# Editing a minibinder against the ribonuclease P protein

A phenylalanine on a helix, beside an exposed β-strand and amid many arginines and lysines, marked the binding site on the target, the protein component of ribonuclease P from a candidate-phylum bacterium. The outcomes and structures below came from a prediction model, and real binding may differ.

Target sequence: MLQKRYRLPPRLFNYIYDKGKKFRNEYGMLIATSYSSDITPKFGFVVSKKIGDAPDRHRMTRLLRVIVHESIEEFDLKDNGYIYEYIAFRFCDDYHELKKSFQKLLKKSIEYEKSNTLDN

Starting binder: MTIKDIEHYLVLIDDSPSAIANANSPGVNWVYEVELEDGRELEIERYGDGTYSDLYQIPVDGKEPLSPEELAALKEEAIKEIEKLD

The predicted pose of the binder on its target:
Amino acid sequence: MLQKRYRLPPRLFNYIYDKGKKFRNEYGMLIATSYSSDITPKFGFVVSKKIGDAPDRHRMTRLLRVIVHESIEEFDLKDNGYIYEYIAFRFCDDYHELKKSFQKLLKKSIEYEKSNTLDN
Amino acid sequence: MTIKDIEHYLVLIDDSPSAIANANSPGVNWVYEVELEDGRELEIERYGDGTYSDLYQIPVDGKEPLSPEELAALKEEAIKEIEKLD
């Protein structure tokens, strides 16, 4: 389970999609937007039904949650005020491949966030 | 029998732009992962029309299946907890 403080509330899934900047690759799409100053980051997951049945989706979302916890520490995202939605389009149960793919998108979002912060 | 935690994610029934854009559309189901205090894991879906699936037990090593009667009772409890998340 993702720690409760990092869980995207249900009502914000549409907000992020509508307001957020989209970063995609062949495995998925990360959508990111600022939401409120000094809050912990929130992450929500969306999985295509084409990925597999419920056990496969459950296994992949477990990996993504581990990767998110690690990414928050590795990229020092605590209290960054951002909310995120990750949409998975391709199944991956290889921790290292999934982490590499997810973190490429996260790095792009962080570069975009810094550019926008400097413009303000 | 005691629910410890519920976490959610969404499932796209198709990958259409309208399903991706609207978490409340018929193209999206809400999936709730339910953890019990004894470590059993369950799952239930909420469909776009607001109705719920049956509660499904996700296999965990060393955890025996719950009876259909236990799952039905836990389904009602889980739905109450899920509706608090909104």
């Amino acid at each position: 389970m993702l720690q409760k403080r990092y869980r995207l509330p249900p009502r914000l899934f549409n907000y992020i999609y509508d307001k957020g900047k989209k970063f995609r690759n062949e495995y998925g799409m990360l959508i990111a937007t600022s939401y409120s100053s000094d809050i912990t980051p929130k992450f929500g997951f969306v999985v295509s039904k084409k990925i597999g049945d419920a056990p496969d989706r459950h296994r992949m979302t477990r990996l993504l949650r581990v990767i998110v916890h690690e990414s928050i520490e590795e990229f020092d995202l605590k209290d960054n005020g951002y909310i995120y939605e990750y949409i998975a389009f391709r199944f991956c149960d290889d921790y290292h491949e999934l982490k590499k793919s997810f973190q490429k998108l996260l790095k792009k979002s962080i570069e975009y966030e810094k550019s926008n912060t400097l413009d303000n | 029998m005691t629910i410890k935690d519920i976490e959610h994610y969404l499932v796209l029934i198709d990958d259409s732009p309208s399903a991706i854009a609207n978490a409340n559309s018929p193209g999206v189901n809400w999936v709730y992962e339910v953890e019990l205090e004894d470590g059993r894991e369950l799952e239930i879906e909420r469909y776009g029309d607001g109705t719920y699936s049956d509660l499904y037990q996700i296999p965990v090593d060393g955890k025996e299946p719950l009876s259909p009667e236990e799952l039905a009772a836990l389904k009602e409890e889980a739905i109450k907890e899920i509706e608090k998340l909104d």

The first strand of the 86-residue binder paired with the target's strand at Phe45 and Val47. Each variant was built on the running best and compared with it. All edits were in the binder.

## Proline in place of Ile13, lysine in place of Asn29, phenylalanine in place of Trp30

Predicted affinity increased, and this variant became the running best. On the binder's second strand, Phe30 kept tryptophan's packing against the target's Pro10 and Phe13, and nearby Tyr32 gained contact with Pro10. The smaller ring may have fitted better, although no edit was isolated. The other contacts explained little: loop residue Pro13 only grazed the target's Lys49, and Lys29 brought positive charge near Lys49 and Arg57.

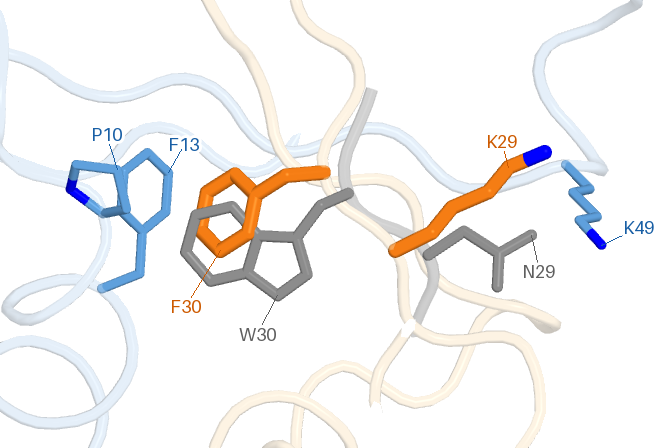
Phenylalanine in place of Trp30 and lysine in place of Asn29 near the target's Pro10, Phe13 and Lys49, with old side chains gray, new ones orange and target residues blue. Here and below, any dashes link polar atoms that lie close in one sampled model; the text counts only contacts that most of the models share.

## Asparagine in place of Asp5, glutamate in place of Asp14, lysine in place of Glu43

This variant was expected to be a weaker binder. Asn5, on the first strand, made a hydrogen bond to the target's Arg7 where aspartate had made a salt bridge. Lys43 lost glutamate's hydrogen bond to the target's His58, while position 14 still only brushed Ser48. Shedding negative charge probably suited this basic surface poorly.

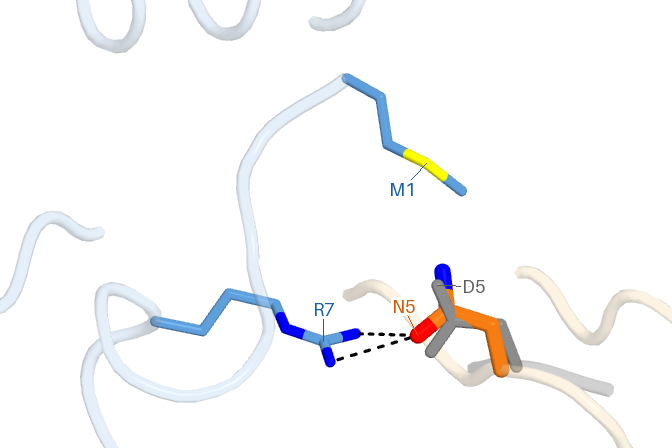
Asparagine in place of Asp5, by the target's Met1 and Arg7.

## Glutamine in place of Leu12, phenylalanine in place of Leu85

The pair was computed to be unfavorable. Gln12 kept the strand pairing and the packing on the target's Val46 and Ser48, but a polar amide may have been a poor partner for valine. At the end of the binder's helix, Phe85 reached beyond the target's Pro10 to Lys4, Arg7 and Pro9, so broader contact did not ensure a better prediction.

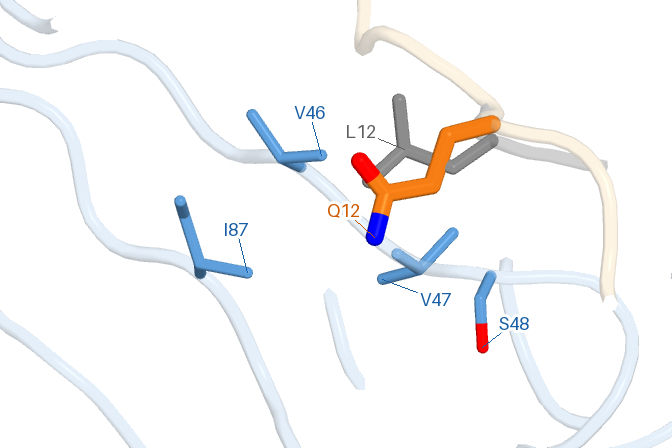
Glutamine in place of Leu12, by the target's Val46, Val47, Ser48 and Ile87.

## Glutamate in place of Tyr9, alanine in place of Leu10

Predicted affinity decreased sharply. In the middle of the pairing strand, Tyr9 had covered the target's Phe45, Val47, Arg57, His58 and Thr61. Glutamate kept only Phe45 of these, though it gained a salt bridge with Arg65. Ala10 retained leucine's partners with a much smaller side chain. The new ion pair apparently could not repay the lost nonpolar bulk.

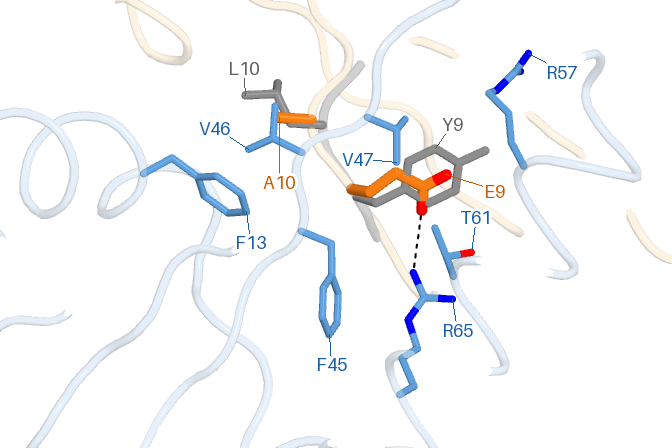
Glutamate in place of Tyr9 and alanine in place of Leu10, near the target's Phe13, Phe45, Val47 and Arg65.

## Leucine in place of Tyr9, serine in place of Ile20

The result was expected to be a weaker binder. Leu9 reached only the target's Val47 and Thr61, and lost tyrosine's hydrogen bond to His58. In the binder's loop, Ser20 traded packing on the target's Tyr17, Val46 and Ile87 for a backbone hydrogen bond to Tyr17. Either loss of hydrophobic coverage could have been responsible.

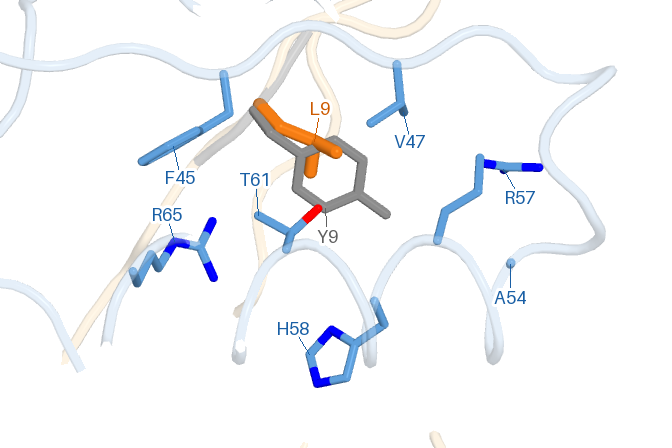
Leucine in place of Tyr9, by the target's Phe45, Val47, His58 and Thr61.

## Asparagine in place of Asp5, arginine in place of Leu85

These edits were computed to be strongly unfavorable. Asn5 again gave up the salt bridge with the target's Arg7. Arg85 lost leucine's packing on the target's Pro10 and sat close to Lys4 and Arg7, so repulsion probably compounded the loss.

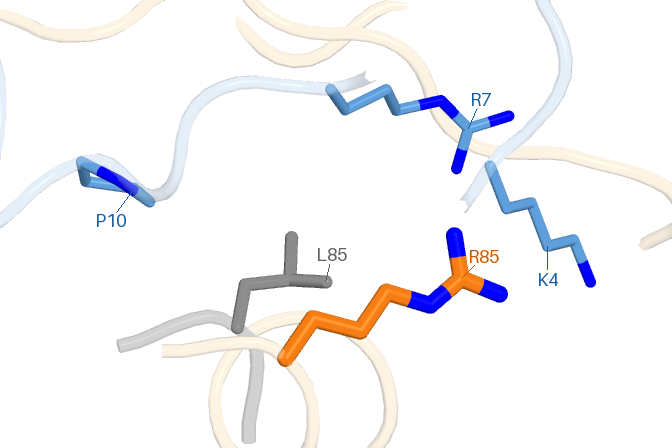
Arginine in place of Leu85, near the target's Lys4, Arg7 and Pro10.

## Glutamine in place of Asp5, glutamine in place of Ile6

Predicted affinity decreased greatly, and the complex could not be modelled with confidence. Asp5 had held the target's Arg7 through its charge, and Ile6 through its backbone. Glutamine lacks that charge, but any structural explanation remained uncertain.

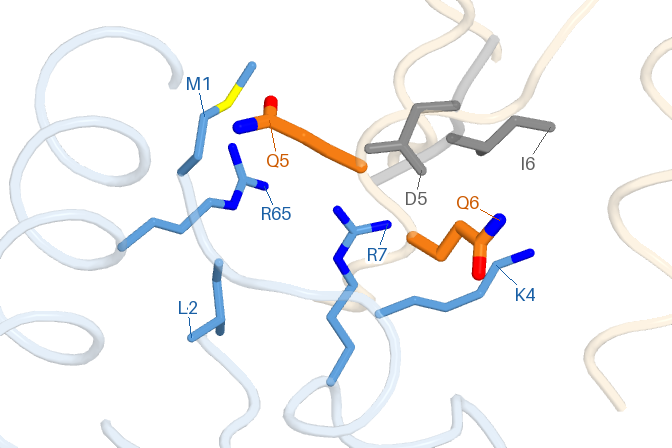
Glutamine in place of both Asp5 and Ile6, laid onto the earlier pose near the target's Lys4, Arg7 and Arg65.

## Arginine in place of Asp15, aspartate in place of Glu33, leucine in place of Glu41

Predicted affinity was essentially unchanged, and the running best stayed. The original residues had formed salt bridges with the target's Lys50, Arg65 and Arg62, respectively, and all were lost. However, Asp33 kept the hydrogen bond to the target's His58, Leu41 packed on that histidine, and the binder's Glu43 paired with Arg57. The old bridges seemed dispensable or replaceable.

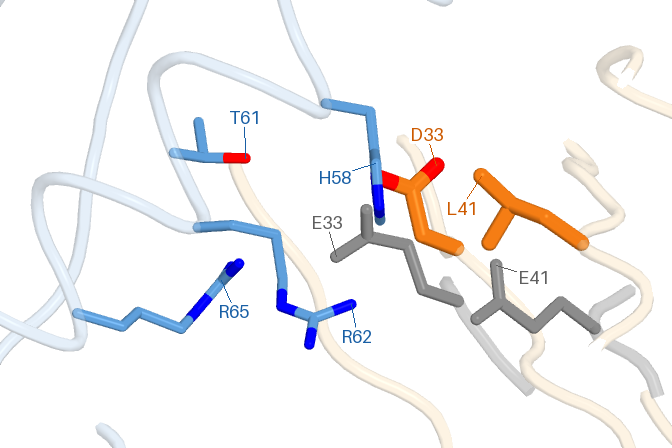
Aspartate in place of Glu33 and leucine in place of Glu41, by the target's His58, Arg62 and Arg65.

## Phenylalanine in place of Tyr9, isoleucine in place of Glu41

This combination was computed to be unfavorable. Phe9 preserved tyrosine's packing but had no hydroxyl to bond with the target's His58. Ile41, on the third strand, made no lasting contact, and the binder's Glu33 took over the bridge to Arg62. Since losing Glu41 had been tolerated before, the hydroxyl was a plausible but unproven cause.

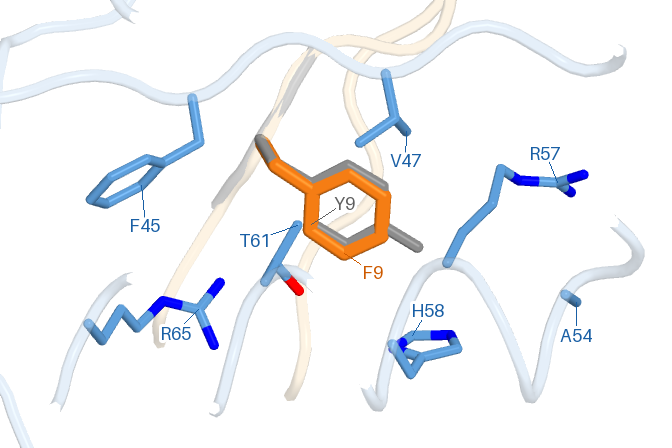
Phenylalanine in place of Tyr9, by the target's Phe45, Val47, Arg57, His58 and Thr61.

## Threonine in place of Asp5, tyrosine in place of Glu33, alanine in place of Ile58

A much weaker binder was expected. Thr5 lost hold of the target's Arg7. Tyr33 lay against the target's His58 and Arg62, but lacked glutamate's hydrogen bond to His58 and salt bridge with Arg65. The binder's Ile58 had scarcely met the target, so the missing carboxylates were the likelier cause.

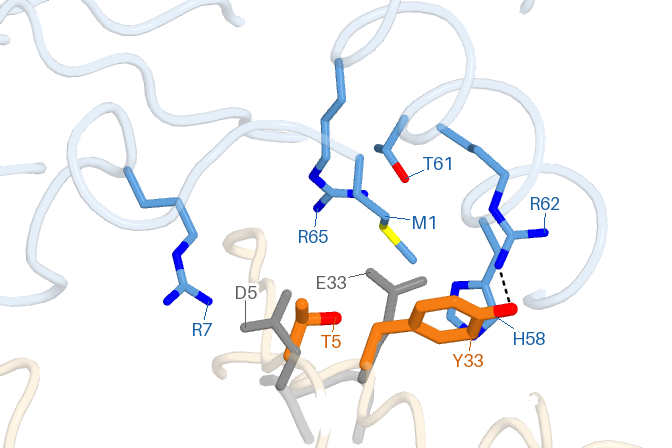
Tyrosine in place of Glu33 and threonine in place of Asp5, near the target's Arg7, His58, Arg62 and Arg65.

## Methionine in place of Leu10, isoleucine in place of Leu12

The pair was computed to be favorable and was carried forward. Both residues kept their backbone pairing and their partners: the target's Phe13 and Val46 for Met10, Val46 and Ser48 for Ile12. The binder's Asp14 gained packing on the target's Lys50, and Ile20 on Glu85. Flexible methionine and strand-favoring isoleucine may have refined the fit, though the contacts did not show how.

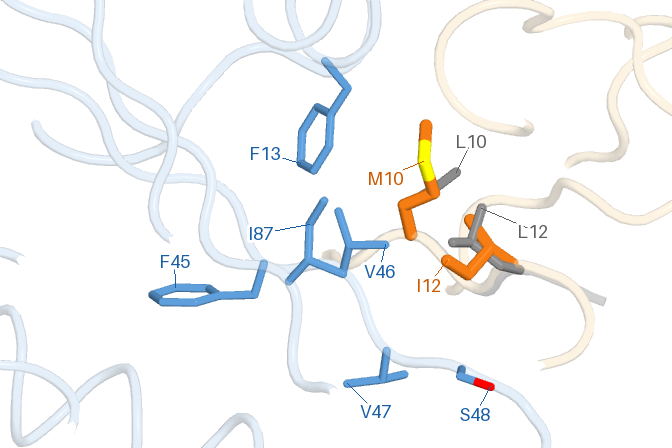
Isoleucine in place of Leu12 and methionine in place of Leu10, by the target's Phe13, Val46 and Ser48.

## Tryptophan in place of Met10, tryptophan in place of Ile12, histidine in place of Asp14

Predicted affinity decreased steeply. Trp10 extended to the target's Asn14 and Trp12 to Tyr17 and Ile87, but the backbone bond to Lys49 disappeared. His14 lost contact with the target's Lys50, and the binder's Ile20 left Asn14, Val46 and Glu85. The large rings probably crowded the strand and loop.

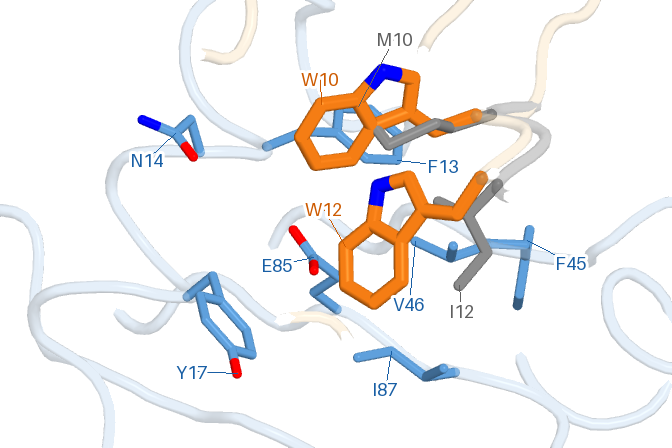
Tryptophan in place of both Ile12 and Met10, near the target's Phe13, Tyr17, Val46 and Ile87.

## Proline in place of Asp5, proline in place of Glu7, lysine in place of Asp15

This variant was expected to be a far weaker binder, and its placement on the target was unreliable. Asp15 had made no stable contact, but Asp5 and Glu7 had formed salt bridges with the target's Arg7, and Glu7 with Arg65 too. Proline has neither a charge nor a backbone NH, so it may also have disrupted the strand.

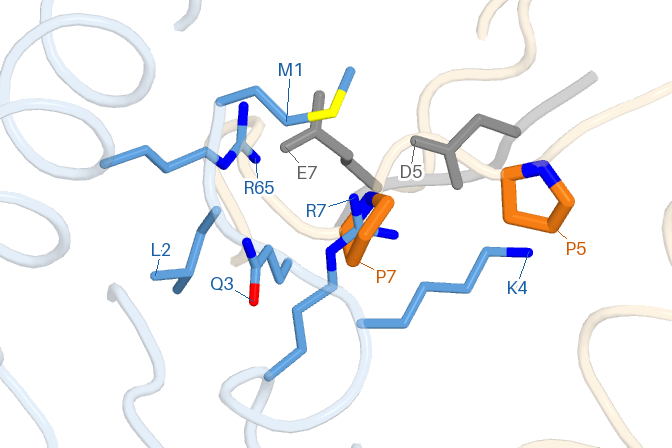
Proline in place of both Glu7 and Asp5, laid onto the earlier pose near the target's Arg7 and Arg65.

## Methionine in place of Val11, alanine in place of Pro13, phenylalanine in place of Glu33

The edits were computed to be highly unfavorable. Met11 added the target's Arg57 to valine's contact with Lys49, and position 13 stayed peripheral. Phe33 still lay on the target's His58 but lost the bonds to it and to Arg65. This echoed tyrosine at that position, although neither aromatic was tested alone.

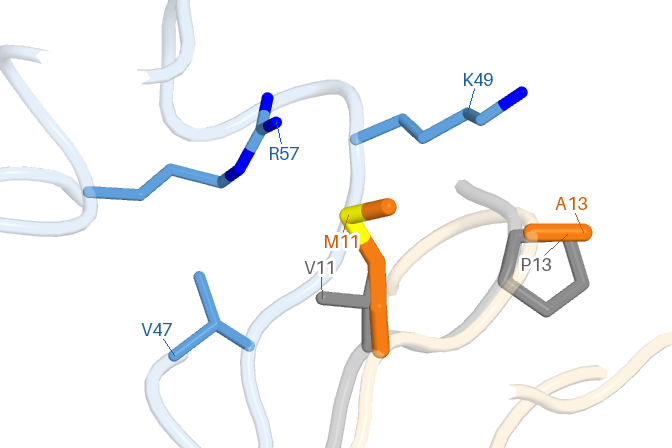
Methionine in place of Val11 and alanine in place of Pro13, by the target's Val47, Lys49 and Arg57.

## Proline in place of His8, proline in place of Ala21

A large decrease in affinity was predicted. His8 had hydrogen-bonded to the target's Leu8 backbone, packed on Pro10 and Phe13, and bonded through its own backbone to Arg65. Pro8 merely grazed Pro10 and Arg65. Pro21 kept alanine's contact with the target's Tyr17, which pointed to the strand edit as the likelier cause.

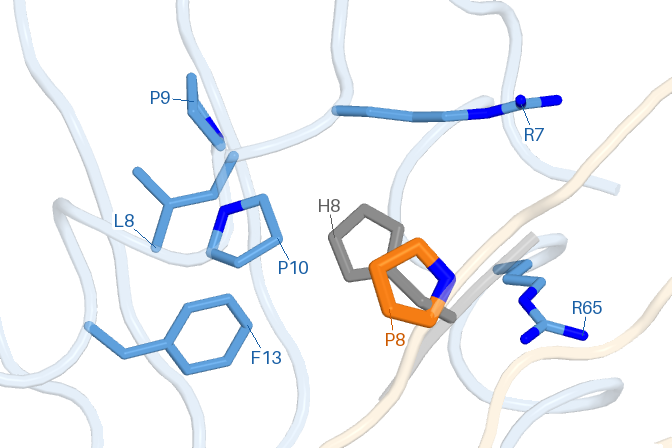
Proline in place of His8, near the target's Leu8, Pro10, Phe13 and Arg65.

## Isoleucine in place of Glu7, tyrosine in place of Ala21

Here predicted affinity decreased. Ile7 still packed on the target's Arg7 and Arg65 but could not form glutamate's salt bridges. Tyr21 kept the target's Tyr17 and reached Asp18. Packing against those arginines apparently did not substitute for balancing their charge.

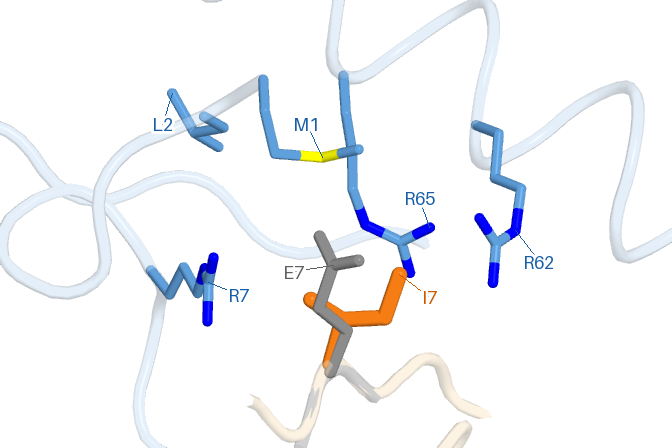
Isoleucine in place of Glu7, by the target's Arg7 and Arg65.

## Proline in place of Ala21, arginine in place of Ala23

This variant was expected to be a stronger binder and became the running best. Pro21 packed on the target's Val46 as well as Tyr17. Arg23 lay along the target's Pro10 and Arg11, whereas alanine had only skimmed Asn14. The binder's Asn22 now met Asn14, while Ile20 lost some packing. Proline may have steadied the loop while arginine's long chain added contact, but their contributions were not separated.

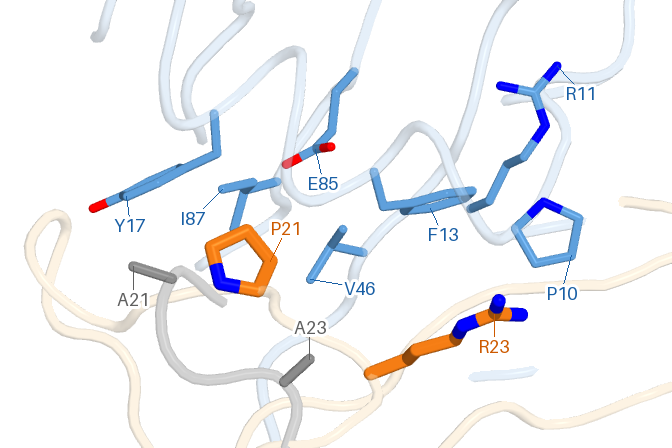
Proline in place of Ala21 and arginine in place of Ala23, with the old binder laid onto the new pose near the target's Pro10, Arg11, Tyr17 and Val46.

## Histidine in place of Met10, valine in place of Ile12, threonine in place of Glu41

The combination was computed to be markedly unfavorable. His10 put a polar ring against the target's Phe13 and Val46, and the shorter Val12 lost the backbone bond to Lys49. Thr41 packed on the target's His58, but the binder's Pro21 left Tyr17 and Val46. A poorer hydrophobic fit around Val46 was a plausible explanation.

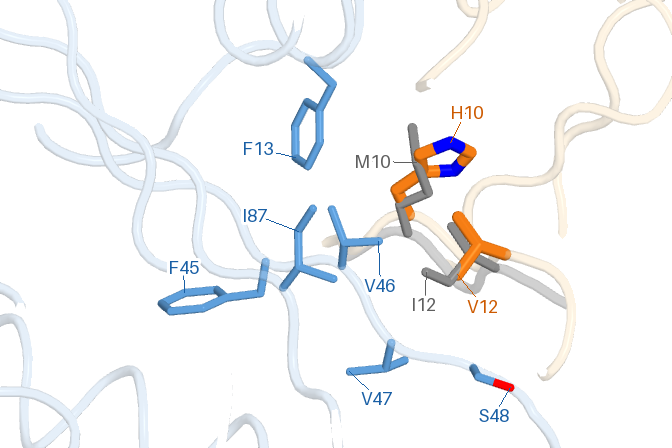
Histidine in place of Met10 and valine in place of Ile12, by the target's Phe13, Val46 and Ser48.

## What the predictions favor

The best design overall carried Met10, Ile12, Pro13, Pro21, Arg23, Lys29 and Phe30. Its interface was modelled confidently, and it was expected to be a much stronger binder than the starting design.

Final binder: MTIKDIEHYMVIPDDSPSAIPNRNSPGVKFVYEVELEDGRELEIERYGDGTYSDLYQIPVDGKEPLSPEELAALKEEAIKEIEKLD

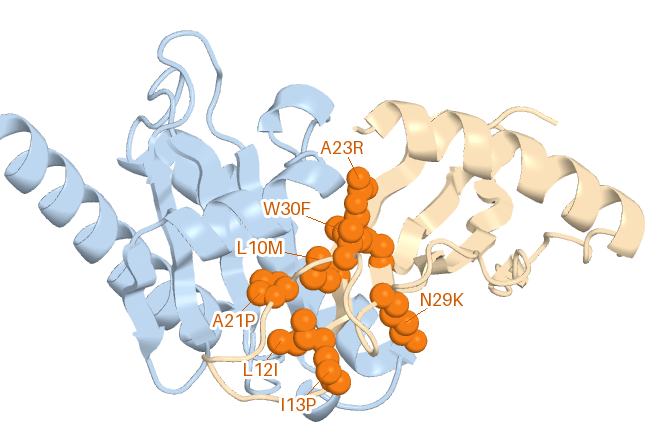
The final complex, with the target pale blue, the binder pale orange and side chains that differ from the start as orange spheres.

The predictions favored an intact binder strand paired with the target from Phe45 to Lys49. That strand did best with carboxylates at positions 5 and 7 facing the target's arginines, histidine at 8 and tyrosine at 9. Positions 10 and 12 suited medium-sized hydrophobic side chains, best of all methionine and isoleucine, over the target's Phe13 and Val46.

Around the strand, the models favored phenylalanine at 30 against the target's Pro10 and Phe13, an acidic residue at 33 beside His58, and proline at 21 with arginine at 23 in the loop. Most edits were made in groups, so these preferences remained inferences.

The changes to avoid were prolines in the first strand, loss of its acidic residues, polar or oversized side chains at 10 and 12, aromatics at 33, and positive charge at 85 near the target's Lys4 and Arg7.